# An antibody interface on a DUF4268 protein

A tryptophan in a loop of the target, a DUF4268 domain-containing protein from Chloroflexota, meets several side chains of the starting antibody Fv at once. Every structure and outcome here is computed, and none is measured.

Target: MNSTSFFRELPAATRPHLSTELRKFRSETRSWLAQLYYTDARLHYEVWNLGEHRGKMEIGLHFESRDRTTNDRYLAGFQRHMIEVKAKLGEDWEAEPWEKGWTKVYATIEREAFTEDYLERVARQLAGAMAVLQPIFEDVQMNRVASTTARTRRR

Starting antibody: VH: QVQLPESGPRLVKPSETLSLTCSVSGESVSSSKDVWTWIRQHPGKGLEWIGNILNPDHTFYSPSLKTRLTISIDTSKNQFYLRLNSATAADTAVYYCARAELTRDENGVLSYRIDVWGQGTTVTVSS VL: DIVMTQSPLSLPVTPGEPASISCRSSQSLLSDDGNTYLDWYLQKPGQSPQLLIYLVSKRFSGVPDRFSGSGSGTYFTLKISRVEAEDVGVYYCMQDNDAFFTFGQGTKVEIK

Here is the predicted structure of the unmutated complex.
């Protein structure tokens, strides 16, 4: 299949590997990108093609809110859970700042030819990541680490 | 603030390669899903899209130019480039680089927006 | 190849009056996801272009309420409810098809 079909089909291919509660996501796709989210599209799971010269794809949970404090709060929450994340998903998973004040929890995987078999394998990896990361995300969301810093007038 | 100055020779001889550089400040050309854009405007004419680049493997070229066109990125210099081979007088134009930001609206609809433009540079193709 | 055709190509206006610009595409701009990626840009004299409207009808940050966009399928309209002297320039529609862009020819708006 071509790149457009691969990313367009990935959300639907991922859904059967999720519990009933986790199947209720919305998605957006481009020929090199798929994003999946539950309530806020800026706080989303993503698979994207890093290019043939890198030979990699990225799988991750991205915190792309316009409010940097929100992004930093989710990053800090996940940093406290990274031993569990690495134990369940692999040692190559990282939680770190990104460009534009965004933050993320992610890994890279090998990019292969866009076959039905590769689609199914990436779909299972994405579903596995969602099963591990979403409970942590919801825990951070519900138990919010209150900022004790001085009030800021701006972002 | 993102800024996108264009640079390169203002005069190009027919049959030679038209080469331009866009120097990006305020954002990395390689770390987001934004697309980096070349657009030109012929004297007294409208805007013509030339091409887009996300990364070396994801280039998007205007069908009318694609046989002569190369757009590339240098991440270490934070620049992207336009090369247009076999230049003719018909390539005389003001050339813009721009950013097309990939972002969402309030309803979560994902779209590109060409929200930052360079100042433009005039290239003349003449003997 | 998607072709974008604007009408009129030249639009003389009187300040305080409404103005309307149309844009037609050679094929439907309705994407498989149900969205339409149609934008409007303004190039004021001596300036680089600037974004006015995206996703058919959404005003970009800082764009006055007098600008509105509408349309679907192959036919789209930009309206200015009360033209001001600062609105002169060339207006372009643009379509986005998975990062392949196409501009219309432009509509030059000028004071009578």
């Amino acid at each position: 299949m071509n790149s457009t079909s691969f990313f367009r089909e990935l959300p639907a291919a991922t859904r059967p590997h999720l519990s009933t509660e986790l199947r209720k996501f919305r998605s957006e796709t481009r020929s090199w990108l798929a994003q999946l989210y539950y309530t806020d599209a800026r706080l989303h799971y993503e698979v994207w093609n890093l290019g043939e010269h890198r030979g990699k794809m990225e799988i991750g949970l991205h915190f792309e809110s316009r409010d940097r404090t929100t992004n930093d709060r989710y990053l800090a929450g996940f940093q406290r859970h990274m031993i569990e994340v690495k134990a369940k998903l692999g040692e190559d998973w990282e939680a770190e700042p990104w460009e534009k004040g965004w933050t993320k929890v992610y890994a890279t995987i090998e990019r292969e030819a866009f076959t039905e078999d590769y689609l199914e394998r990436v779909a299972r990896q994405l579903a596995g990541a969602m099963a591990v990361l979403q409970p942590i995300f919801e825990d951070v969301q519900m138990n919010r680490v209150a900022s004790t810093t001085a009030r800021t007038r701006r972002r | 603030q993102v800024q996108l100055p264009e640079s390169g020779p203002r005069l190009v001889k027919p049959s030679e390669t038209l080469s331009l550089t866009c120097s990006v400040s305020g954002e990395s050309v390689s770390s987001s899903k934004d697309v980096w854009t070349w657009i030109r405007q012929h004297p007294g004419k409208g805007l013509e899209w030339i091409g887009n680049i996300l990364n070396p493997d994801h280039t998007f070229y205007s069908p009318s130019l694609k046989t002569r066109l190369t757009i590339s990125i240098d991440t270490s210099k934070n620049q992207f480039y336009l090369r247009l081979n076999s230049a003719t007088a018909a390539d005389t134009a003001v050339y813009y680089c721009a950013r097309a930001e990939l972002t969402r609206d309030e309803n979560g609809v994902l779209s590109y927006r060409i929200d930052v433009w360079g100042q433009g540079t005039t290239v003349t193709v003449s003997s | 190849d998607i072709v974008m055709t604007q009408s009129p190509l030249s639009l003389p206006v009187t300040p305080g009056e409404p103005a309307s610009i149309s844009c037609r595409s050679s094929q439907s701009l309705l994407s498989d996801d149900g969205n339409t990626y149609l934008d409007w840009y303004l190039q004021k004299p001596g300036q680089s272009p600037q974004l006015l409207i995206y996703l058919v009808s959404k005003r970009f940050s800082g764009v006055p309420d007098r600008f509105s966009g509408s349309g679907s399928g192959t036919y789209f309209t930009l309206k200015i409810s009360r033209v001001e002297a600062e609105d002169v320039g060339v207006y372009y529609c643009m379509q986005d098809n998975d990062a392949f862009f196409t501009f219309g020819q432009g509509t030059k708006v000028e004071i009578k």

Numbering is sequential along each chain. Antibody residues are labelled heavy-chain or light-chain; unlabelled residues belong to the target. Each variant is built on the running best and compared with it.

## The heavy-chain loops and the target's acidic patch

The first variant is heavy-chain p.Leu54Phe/p.Asp57Gly/p.Leu102Arg. The original residues respectively rest on Trp32, hydrogen-bond to the His53 backbone, and graze Arg30 and Leu33. It comes out behind in the prediction. The arginine forms salt bridges with Glu46 and Glu64 and the phenylalanine adds Trp48, but glycine loses the hydrogen bond, a cost that may outweigh those gains.

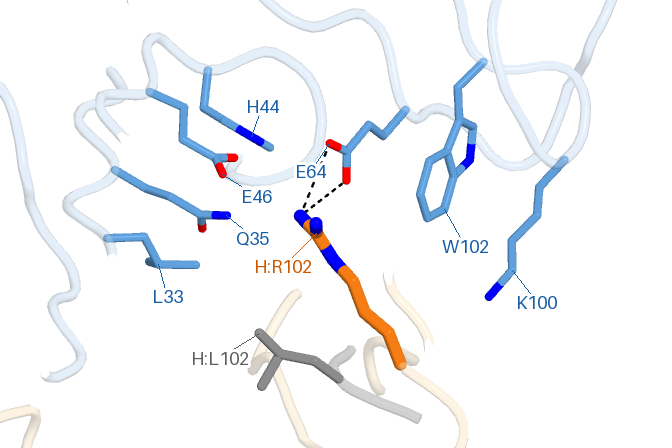
Heavy-chain p.Leu102Arg near Glu46, Glu64 and Lys100, with the old side chain gray, the new one orange and target residues blue. Each close-up shows one of several predicted models, with close polar atoms joined by dashes; the text follows the consensus of the predictions, so the two can differ.

Heavy-chain p.Ser32Ala/p.Lys33Arg alters CDR-H1, where the serine brushes Trp48, Trp98 and Lys100, and the lysine touches Leu33 and pairs with Glu46 and Glu64. Computed binding goes up, giving a new running best. Alanine nestles against both tryptophans, its backbone bonding to Glu99, while arginine keeps both salt bridges and meets Trp102. Either may help: a methyl suits aromatic surroundings, and a broad guanidinium can span neighboring carboxylates.

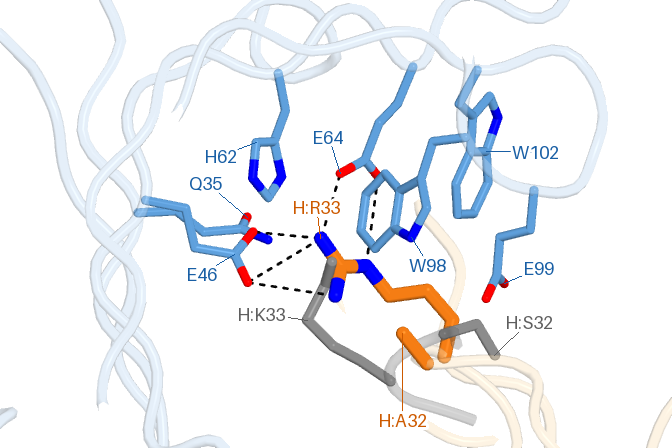
Heavy-chain p.Ser32Ala/p.Lys33Arg among Glu46, Glu64, Trp98 and Trp102.

Heavy-chain p.Arg33Lys/p.Ile114Met reverts that arginine and replaces a CDR-H3 isoleucine with no lasting target contact. The pair is predicted to weaken binding. Lysine retains the salt bridges but trades Trp102 for Leu33. Since methionine also stays off the target, the reversion is the likelier cause.

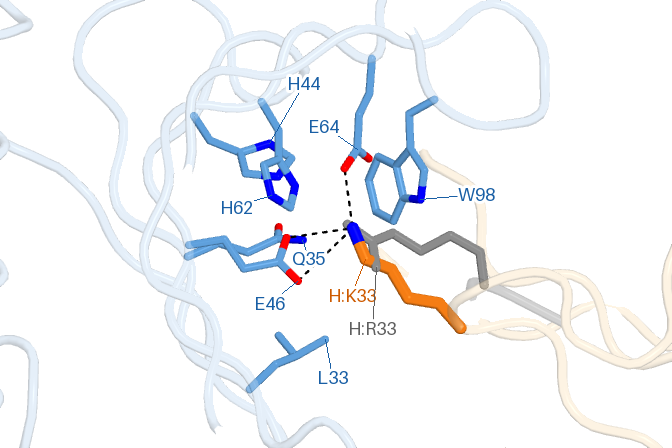
Heavy-chain p.Arg33Lys beside Leu33, Glu46 and Glu64.

Heavy-chain p.Arg33Met with light-chain p.Asp98Trp replaces the same glutamate-bound arginine and a CDR-L3 aspartate that touches Arg30 and hydrogen-bonds to Ser31. This is computed to be strongly unfavorable. No reliable binding arrangement emerges, so the contacts are unknown; losing either polar anchor could be responsible.

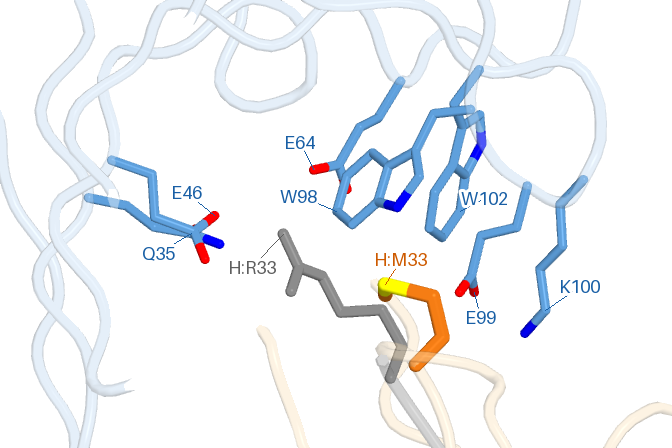
Heavy-chain p.Arg33Met, overlaid on the earlier design's pose, near Glu46, Glu64 and Trp102.

Next comes heavy-chain p.Ser31Gly/p.Phe60Leu with light-chain p.Tyr37Arg. The serine hydrogen-bonds to Glu99 and Lys100, the phenylalanine lies against Trp32, and the tyrosine skims Arg30. Computed binding is essentially unchanged, and the running best stays. The hydrogen bonds and the ring's contact vanish, and the arginine approaches the like-charged Arg30. A new salt bridge from heavy-chain Glu101 to Lys100 may compensate.

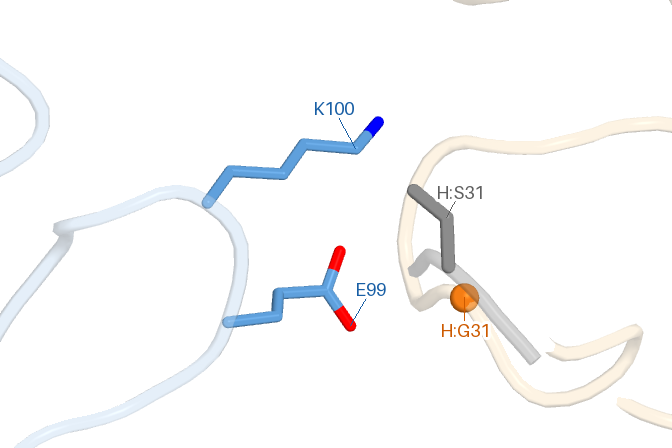
Heavy-chain p.Ser31Gly next to Glu99 and Lys100.

In heavy-chain p.Arg33Lys/p.Gly108Ile, the arginine again leaves its glutamates and Trp102, and a CDR-H3 glycine that grazes Glu28 and Ala41 acquires a side chain. The variant comes out behind in the prediction. Isoleucine makes only glancing contact. Lysine now keeps both salt bridges and Trp102, so reaching that ring cannot alone explain arginine's apparent advantage; hydrogen-bond geometry may matter.

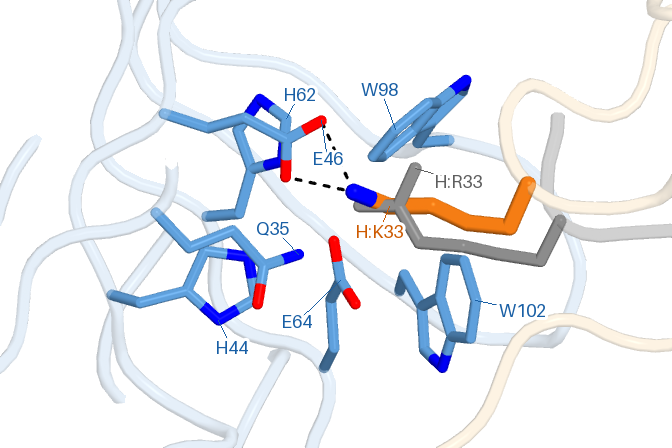
Heavy-chain p.Arg33Lys with Glu46, Glu64 and Trp102.

Heavy-chain p.Arg33Glu/p.Ser111Asp puts acids in place of the salt-bridging arginine and a serine that lightly touches Arg30. Computed binding goes down sharply. The complex cannot be modelled with confidence, plausibly because a carboxylate facing Glu46 and Glu64 turns attraction into repulsion.

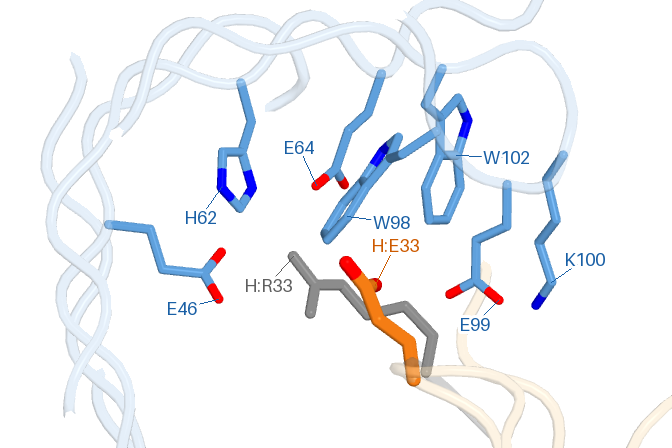
Heavy-chain p.Arg33Glu and the target's Glu46, His62 and Glu64.

## The target loops around Arg42 and His53

Heavy-chain p.Ser31Asp/p.Asp57Phe accompanies light-chain p.Asp32Glu. The serine bonds to Glu99 and Lys100, the CDR-H2 aspartate to His53 and the backbone of Glu52 and His53, and the light-chain aspartate pairs with Arg8. The set is predicted to weaken binding greatly, and its placement is uncertain. Phenylalanine cannot reproduce those hydrogen bonds, and an acid beside Glu99 could also be costly.

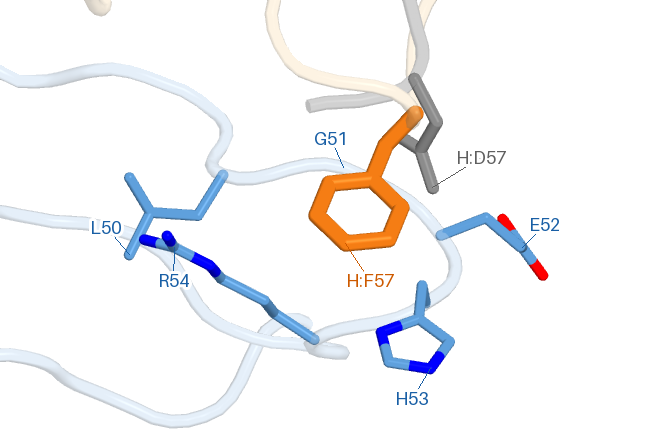
Heavy-chain p.Asp57Phe at Gly51, Glu52 and His53.

Heavy-chain p.Arg104Phe with light-chain p.Ser31Arg replaces a CDR-H3 arginine that bonds to Gln35 and touches Ala41, and a serine with no persistent contact. The combination is computed to be favorable and becomes the running best. Phenylalanine lies against Ala41 and His44, and light-chain Asp96 regains a salt bridge with Arg30. Because the new arginine sits near the like-charged Arg8 and Arg30, the ring seems the likelier contributor, though it is not tested alone.

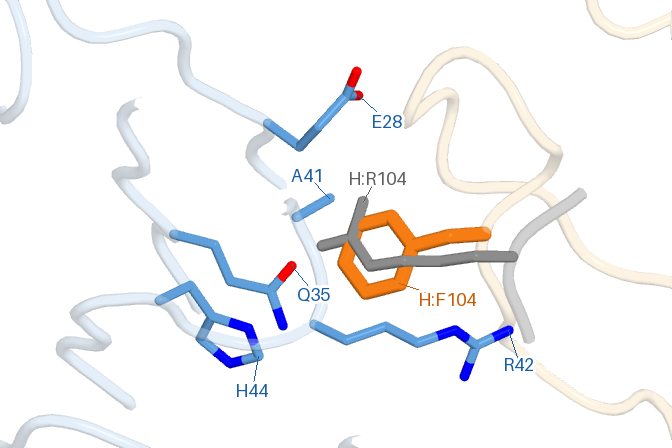
Heavy-chain p.Arg104Phe among Gln35, Ala41, Arg42 and His44.

Heavy-chain p.Ser31Leu/p.Pro56Ser/p.His58Ile changes the serine bonded to Glu99 and Lys100, a proline away from the target, and a histidine that contacts Trp32 and bonds to the Asn49 backbone. It comes out ahead in the prediction and is carried forward. Leucine leans on Glu99, isoleucine covers Asn49 and Gly51, and the new serine remains out of contact. Heavy-chain Leu102 reaches Trp32, and heavy-chain Glu101 replaces heavy-chain Glu27 in pairing with Lys100. Added nonpolar burial may repay the lost hydrogen bonds.

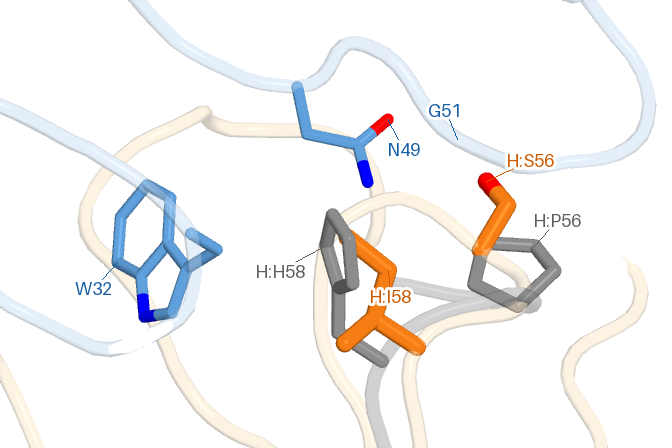
Heavy-chain p.Pro56Ser/p.His58Ile with Trp32, Asn49 and Gly51.

## CDR-H3 and the light-chain edge

Heavy-chain p.Gly108Thr with light-chain p.Asn97Leu replaces a glycine just reaching Ala41 and an asparagine without a stable partner. Predicted binding holds level, so neither is kept. Threonine meets Arg42 and leucine brushes Arg30, peripheral contacts that apparently add little.

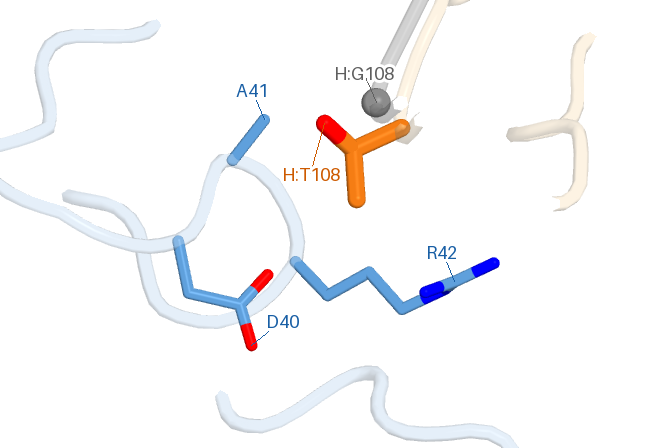
Heavy-chain p.Gly108Thr near Asp40, Ala41 and Arg42.

Heavy-chain p.Leu54Phe joins light-chain p.Asn35Thr/p.Asp98Glu. The leucine rests on Trp32, the asparagine grazes Glu28, and the aspartate bonds to both backbone and side chain of Ser31. The variant falls far behind in the prediction. Glutamate keeps the backbone bond but loses the other, and threonine loses contact. Phenylalanine stays on Trp32, while heavy-chain Leu102 leaves it. The longer acid may fit poorly, although these modest changes hardly explain so large a drop.

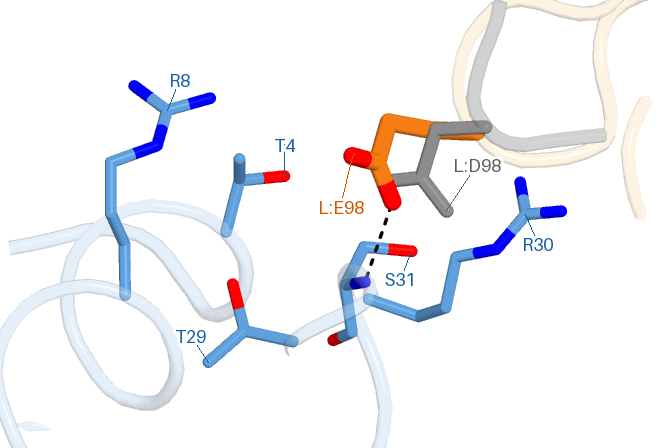
Light-chain p.Asp98Glu beside Arg30 and Ser31.

Heavy-chain p.Phe104Met/p.Gly108Leu exchanges the ring contacting Ala41, Arg42 and His44, along with the glycine near Ala41. Computed binding goes down. Both new side chains touch Ala41 and Arg42, but methionine misses His44 and loses the backbone bond to Arg42. A flat ring may fit better here, or leucine may crowd the site.

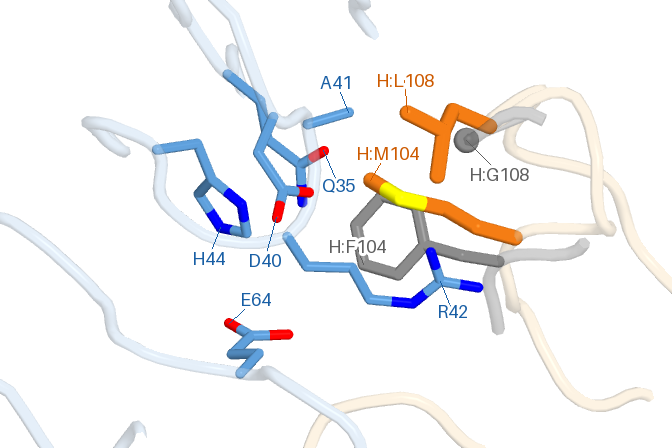
Heavy-chain p.Phe104Met/p.Gly108Leu around Ala41, Arg42 and His44.

Heavy-chain p.Gly108Thr/p.Ile114Met with light-chain p.Asp33Asn alters that same glycine, the noncontacting isoleucine, and an aspartate close to the like-charged Glu28. The effect is computed to be about neutral, and the running best stands. Threonine and asparagine both hydrogen-bond to Glu28, while methionine remains apart. Heavy-chain Phe104 loses His44 and heavy-chain Leu102 loses Trp32, perhaps cancelling the gain.

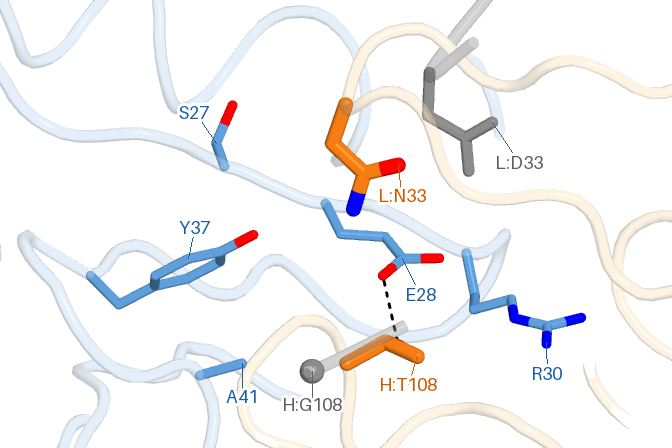
Heavy-chain p.Gly108Thr and light-chain p.Asp33Asn near Glu28, Arg30 and Ala41.

## The interface as a whole

The overall best carries heavy-chain p.Ser31Leu/p.Ser32Ala/p.Lys33Arg/p.Pro56Ser/p.His58Ile/p.Arg104Phe and light-chain p.Ser31Arg. It comes out far ahead of the start in the prediction, with a confidently modelled interface.

Final antibody: VH: QVQLPESGPRLVKPSETLSLTCSVSGESVSLARDVWTWIRQHPGKGLEWIGNILNSDITFYSPSLKTRLTISIDTSKNQFYLRLNSATAADTAVYYCARAELTFDENGVLSYRIDVWGQGTTVTVSS VL: DIVMTQSPLSLPVTPGEPASISCRSSQSLLRDDGNTYLDWYLQKPGQSPQLLIYLVSKRFSGVPDRFSGSGSGTYFTLKISRVEAEDVGVYYCMQDNDAFFTFGQGTKVEIK

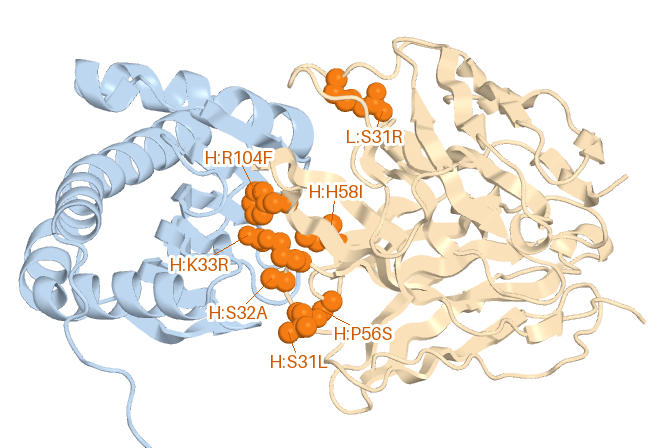
The final complex, with the target pale blue, the antibody pale orange and side chains differing from the start as orange spheres.

Because substitutions arrive in groups, individual preferences remain inferences. The predictions favor arginine at heavy-chain 33 against Glu46 and Glu64, with alanine at heavy-chain 32 beside Trp48 and Trp98. They favor short acids at heavy-chain 57 and light-chain 98, hydrogen-bonding to His53 and Ser31 respectively, and an aromatic ring at heavy-chain 104 against Ala41, Arg42 and His44. Nonpolar side chains surround Trp32, while leucine at heavy-chain 31 and isoleucine at heavy-chain 58 suit Glu99 and the Asn49 to Gly51 stretch.

The predictions argue against replacing that arginine, especially with a neutral or acidic residue, and against changing either aspartate. Phenylalanine at heavy-chain 54 and bulky aliphatic side chains at heavy-chain 108 appear only in variants predicted to bind more weakly, and are best avoided too.